Side-chain replacements in a minibinder against a DUF559 protein

An arginine on a target loop stood out in this binding site, met by two acidic side chains and a glutamine from the binder's first helix. The target was a DUF559 domain-containing protein from Phenylobacterium sp., possibly a single domain of it, and the binder was a helical miniprotein of 64 residues. All structures and changes in binding were predicted by computer, not measured at the bench.

Target sequence: MFEHDGHGPGAVRRARGLKRRTTWSETRLWQELRKLDANFRRQAPIGRYFADFASHGRQLVIEVDGAVHERLAHVAARDIERQAWLESQGYRVLRFSDRQVRDDLAGCIEAVRRLLGSD

Starting binder: MFDELKEMAKDIKDAIQDIFDAMYLSGIITWEEYLEYNRRLFEPYKVVMKIIREKKREAEGENQ

Backbone model:
Amino acid sequence: MFEHDGHGPGAVRRARGLKRRTTWSETRLWQELRKLDANFRRQAPIGRYFADFASHGRQLVIEVDGAVHERLAHVAARDIERQAWLESQGYRVLRFSDRQVRDDLAGCIEAVRRLLGSD
Amino acid sequence: MFDELKEMAKDIKDAIQDIFDAMYLSGIITWEEYLEYNRRLFEPYKVVMKIIREKKREAEGENQ
């Protein structure tokens, strides 16, 4: 069931709203990702999800996890489902915490380059 | 100057991809078409970036 039930006229307006929720860490990471020769797209639609960043040609999704709420089991379950679905579509998923991006952006980018070079 | 040209090329590519996103999300194009059109867009973008990088190297090489 991968139809976009929310893709009526209001879906375009909602998608625009979702694409404008960018954190400072996501902005920093995006500026580096767009320099790589991998055609990264910010807030990329994939099925019913919007990936923070995706390279469709390299089948790589990059997610920046925000602050974790006190209901970790609930968050972890949704992350597992999301990641399993993305992987079922052929994507590799690389996750960084907001802190990793803030404190070690270069390390995050090196990890991305390593995965791109393994293709 | 060359950095500005690179940013312009990236911004233009992003804007065109926004159009493809909207077409996909509204049902005008399929998922397979969306992937193909994004792939097609990346080719001329790579050409522009390659030219910019070559011209930057030429400008730097003249200084020996």

That arginine was the target's Arg41. The binder's first helix also reached target Arg34, Asn39 and Pro45, while its second helix lay against target residues including Asp37, Asn39 and His56. Each variant carried replacements in the current lead, the best binder design up to that point.

Y34N, in the second helix, lowered predicted affinity. Binder Tyr34 had rested against target Pro45 and His56, and with asparagine there the binder could not be placed reliably. A small amide probably could not cover the surface that the ring had.

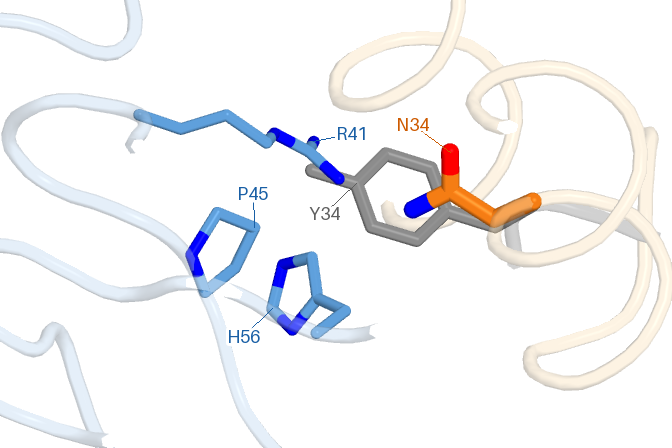
Y34N near target Arg41, Pro45 and His56, with the old side chain in gray, the new one in orange and target residues in blue. Here and below, any dashes link polar atoms that lie close in one sampled model; the text goes by what most predictions agree on, which may be fewer bonds.

With N38D, also in the second helix, predicted affinity rose. Binder Asn38 had only grazed target Asn39, whereas the aspartate formed a hydrogen bond with it. A carboxylate is a good acceptor for an amide, which may have outweighed the loss of packing between binder Tyr34 and target Pro45. This variant became the current lead.

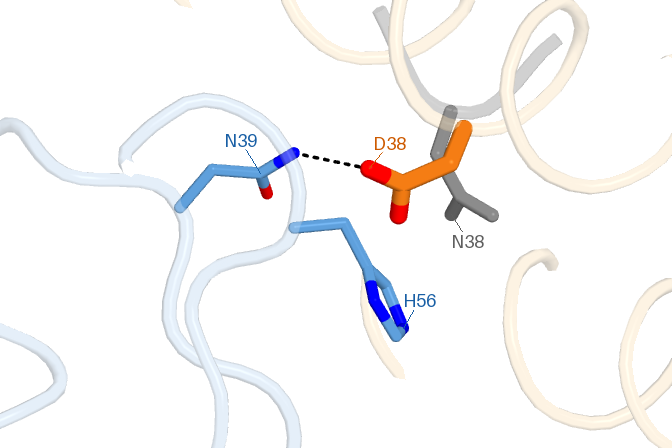
N38D beside target Asn39 and His56.

K10F+F42Y raised predicted affinity, and both replacements were kept. In the first helix, binder Lys10 had lain against target Arg34, and phenylalanine extended that contact to target Trp30. In the second, binder Tyr42 stayed against target Asn39 and traded the old ring's packing on target Asp37 and Ala38 for a hydrogen bond to Asp37. Nearby, binder Asp11 and Asp14 lost their salt bridges to target Arg34, and Asp14 paired with target Arg42 instead. Either replacement, or both, could have supplied the gain.

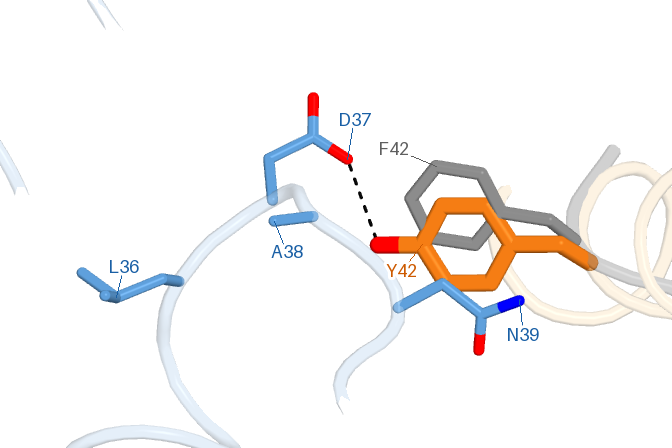
F42Y with target Leu36, Asp37, Ala38 and Asn39.

For F10W, predicted affinity was lower than for the current lead. The tryptophan still touched target Arg34 but no longer met target Trp30, and binder Gln17 lost its hydrogen bonds to target Asn39 and Arg41. The larger ring apparently fitted this spot less well, so phenylalanine stayed.

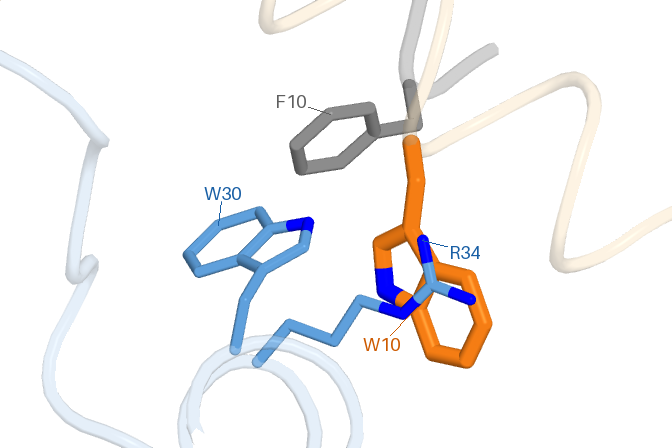
F10W next to target Trp30 and Arg34.

D21F+K46H made predicted affinity fall sharply. Binder Asp21, in the first helix, had formed a salt bridge with target Arg41 and leaned on target Pro45, while binder Lys46, in the second, had only brushed target Asp37. The variant yielded no trustworthy bound arrangement. Removing an acidic partner of the arginine was a plausible cause, though the two effects could not be separated.

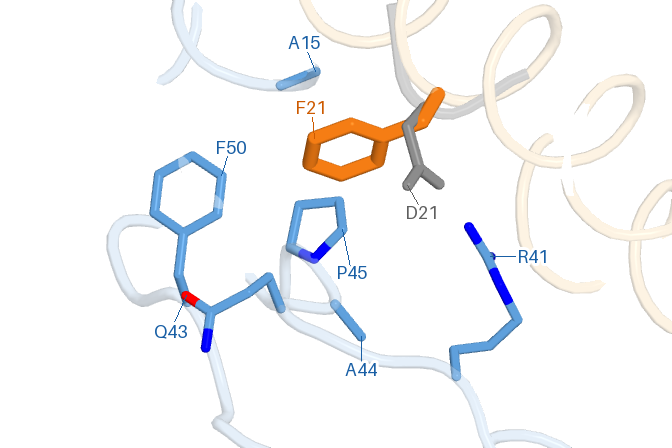
D21F, laid onto the earlier design's pose, with target residues including Arg41, Pro45 and Phe50.

K46E on its own gave a much lower predicted affinity. It put a negative charge close to target Asp37, where lysine had offered a positive one, and binder Asp14 lost its salt bridge to target Arg42. Repulsion between the acids was the likely explanation: even a position that hardly touches the target can be sensitive to charge.

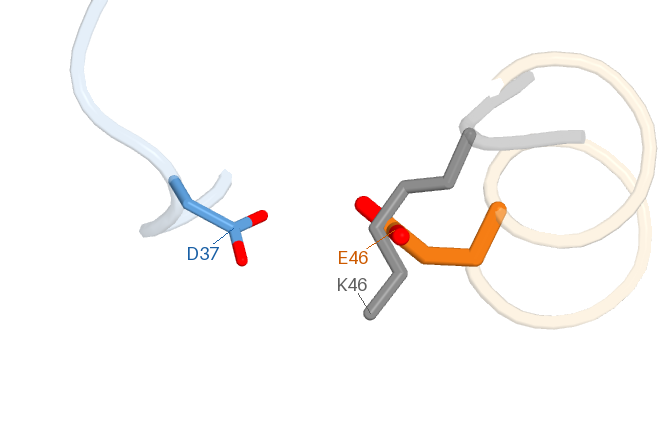
K46E beside target Asp37.

Predicted affinity fell with D38Y. In the current lead, binder Asp38 had a hydrogen bond to target Asn39 and also a salt bridge with target Arg41. Tyrosine packed against target Asn39 and His56 and hydrogen-bonded to their backbone, but it gave up the charge, and binder Gln17 lost its hydrogen bonds. The new contacts seemed to be worth less than the polar network around the small acid.

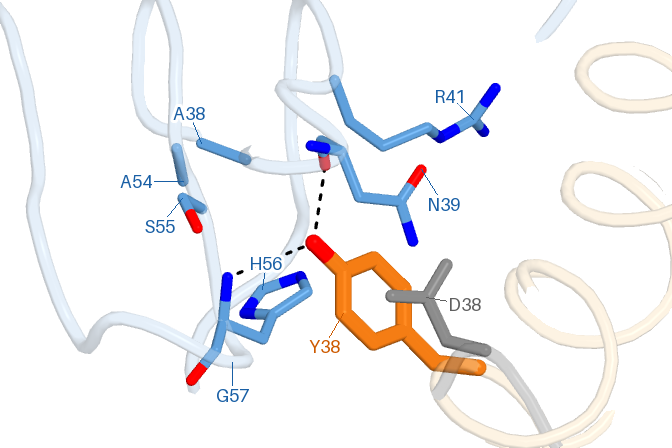
D38Y among target residues including Asn39, Arg41 and His56.

After D21W+Y24H+L25Q, all in the first helix, predicted affinity was far lower. Binder Trp21 kept contact with target Pro45 but could not form the salt bridge to target Arg41. Binder Tyr24 had rested on target Pro45, and histidine found no lasting partner. Binder Leu25 had covered target Pro45 and Phe50, whereas glutamine only skimmed target His4 and Asp5. The whole binder shifted, probably because both charge pairing and nonpolar packing were disturbed, and no single replacement could be blamed.

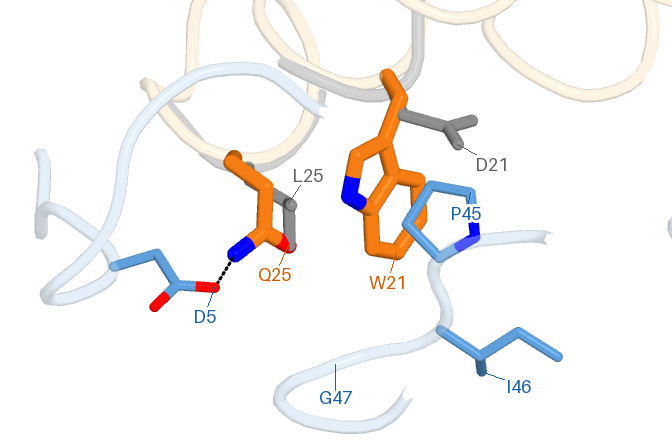
L25Q and D21W, with the old binder laid onto the new pose, near target Asp5, Pro45, Ile46 and Gly47.

F10H+D18N lowered predicted affinity. Binder His10 gained a hydrogen bond to target Arg34 but lacked phenylalanine's contact with target Trp30. Farther along the first helix, binder Asp18 had been paired with target Lys19, and the neutral asparagine made only faint contact with target Arg16 and Arg41. Either loss might have accounted for the decline.

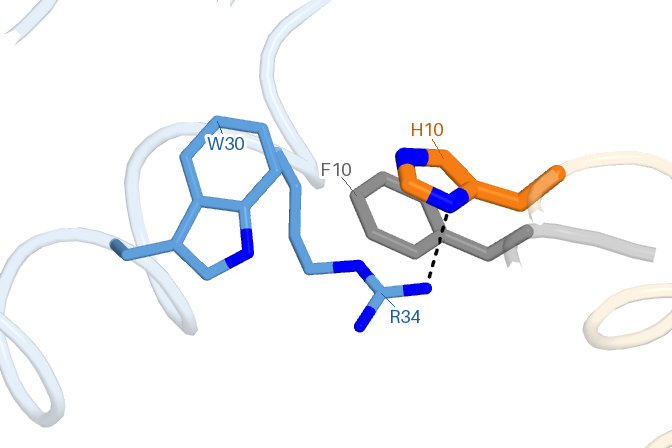
F10H with target Trp30 and Arg34.

With W31E, in the second helix, predicted affinity fell. Binder Trp31 had packed against target Ile46, whereas glutamate held no stable contact and the binder moved on the target. The broad ring may have helped to seat this end of the helix.

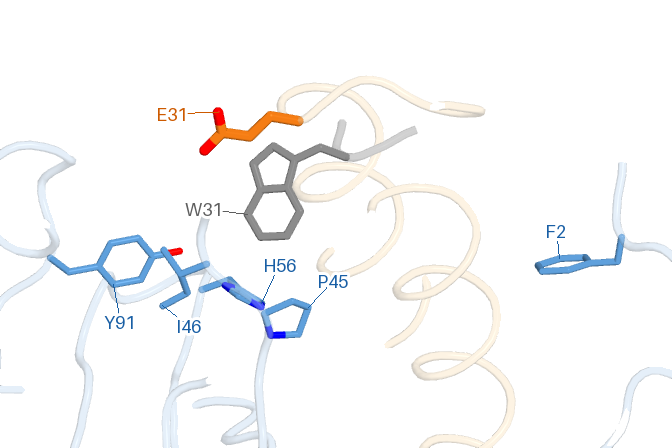
W31E near target residues including Pro45, Ile46 and His56.

Y24D brought a steep fall in predicted affinity. Binder Tyr24 had lain on target Pro45, and with aspartate the binder's position became uncertain. Aromatic rings pack well against proline, and a short, charged side chain was probably a poor substitute. This agreed with the earlier variant that had removed the same tyrosine alongside other replacements.

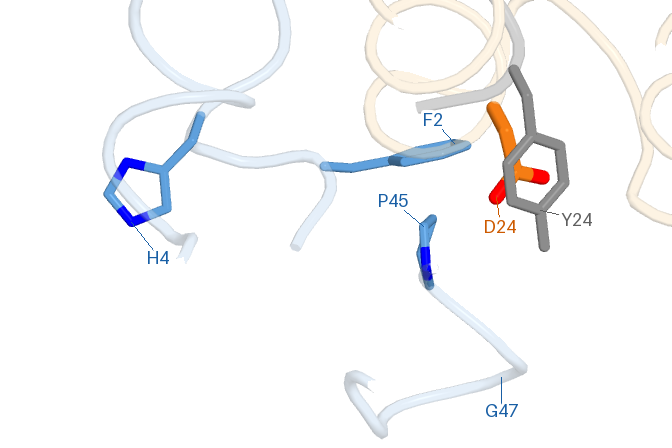
Y24D with target Phe2, His4, Pro45 and Gly47.

For D21E, predicted affinity was higher, and the variant became the current lead. Binder Glu21 preserved the salt bridge to target Arg41 and the contact with target Pro45, and it also paired with target Lys19. An extra methylene presumably gave the same charge a better reach. Elsewhere, binder Asp14 gained a salt bridge to target Arg41, and binder Trp31 moved from target Ile46 to His56. Binder Tyr24 and Leu25 let go of target Pro45 and Phe50, respectively.

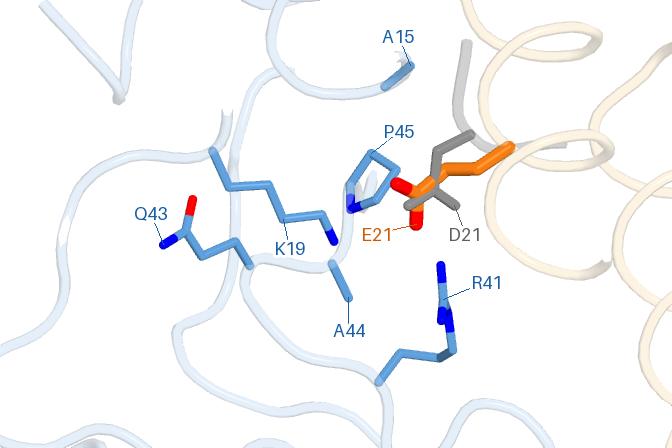
D21E among target residues including Lys19, Arg41 and Pro45.

W31E, repeated in this new background, lowered predicted affinity. Binder Trp31 had now been resting on target His56, and glutamate scarcely reached target Gly47. The binder shifted, and although its Tyr24 and Leu25 regained their earlier packing, that did not compensate. In both backgrounds the ring appeared to suit this surface better than an acid did.

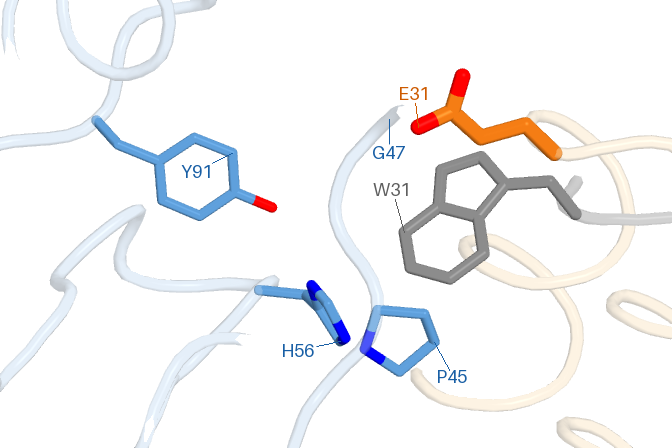
W31E near target Pro45, Gly47, His56 and Tyr91.

Q17T, in the first helix, left predicted affinity lower. Binder Gln17 had lain along target Arg41 and hydrogen-bonded to both it and target Asn39. Threonine kept only the packing, probably because it was too short to span the gap, and binder Tyr34 lost its packing against target His56.

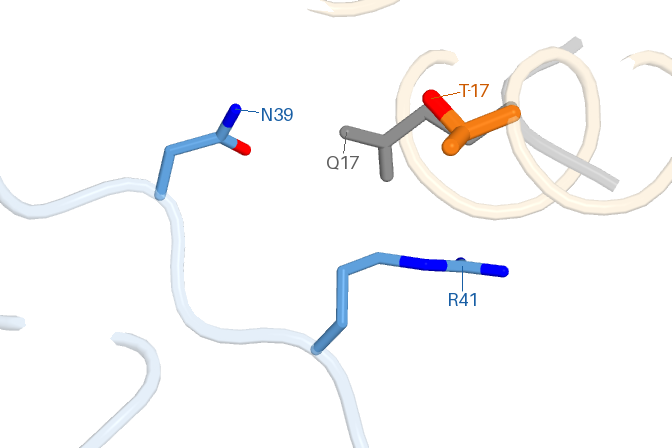
Q17T beside target Asn39 and Arg41.

With K6M+D14E+P44V, predicted affinity rose, and all three replacements were carried forward. In the first helix, binder Asp14 had paired with target Arg41, and the longer glutamate engaged both Arg41 and Arg42. Binder Lys46 also gained a salt bridge to target Asp37. Binder positions 6 and 44 had no persistent target contact before or after. The contacts therefore pointed to D14E, but it was never tested alone, and exchanging a proline within the second helix could have mattered too.

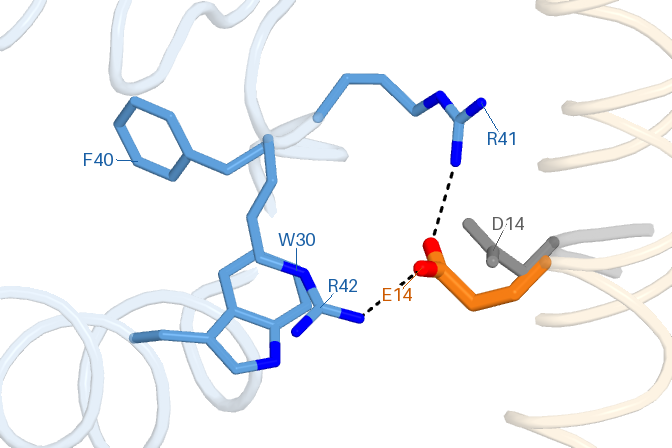
D14E with target Trp30, Phe40, Arg41 and Arg42.

Q17N made predicted affinity fall. Binder Asn17 stayed against target Arg41 and hydrogen-bonded to it, but lacked glutamine's bond to target Asn39. Binder Glu14 also lost its salt bridge to target Arg42, and binder Tyr34 its packing on target His56. As with threonine, the shorter side chain seemed unable to reach the target's asparagine.

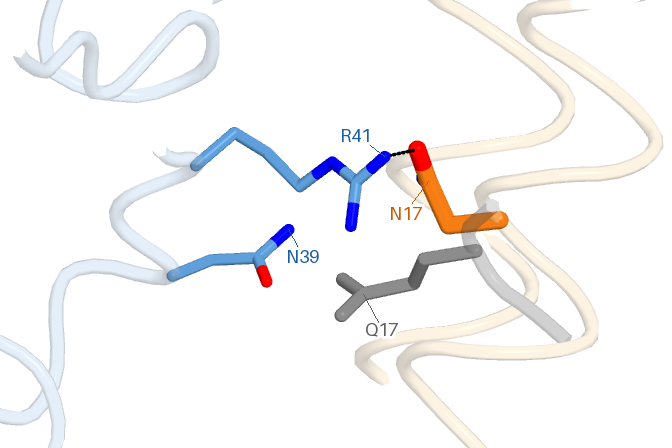
Q17N beside target Asn39 and Arg41.

The best design overall carried K6M+K10F+D14E+D21E+N38D+F42Y+P44V. Its predicted affinity was far higher than that of the starting binder, and its interface was modelled with confidence.

Final binder: MFDELMEMAFDIKEAIQDIFEAMYLSGIITWEEYLEYDRRLYEVYKVVMKIIREKKREAEGENQ

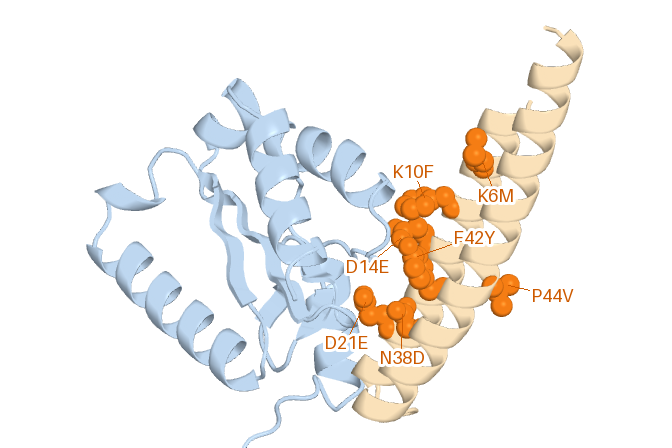
The whole final complex, with the target in pale blue, the binder in pale orange and side chains that differ from the start as orange spheres.

Taken together, the predictions favored an acidic face on the binder's first helix, with Glu14, Asp18 and Glu21 gathered around target Arg41 and Glu14 also reaching target Arg42. Around target Asn39 they favored glutamine at binder position 17 and aspartate at 38, and next to target Asp37, tyrosine at 42 and lysine at 46. Packing flanked this polar center: binder Phe10 on target Trp30 and Arg34, binder Leu25 on target Val12 and Pro45, and binder Trp31, Tyr34 and Leu35 on target His56. The gains assigned to binder Phe10, Glu14 and Tyr42 remained tentative, since each arrived with other replacements.

On the binder, the predictions disfavored an acid at 24, 31 or 46, a shorter side chain at 17, asparagine at 34, tryptophan at 10 and tyrosine at 38. Aromatic residues at 21 also fared badly, though they were tried only in combination. The predictions also favored keeping binder Tyr24, even though it was not among the final design's steady contacts.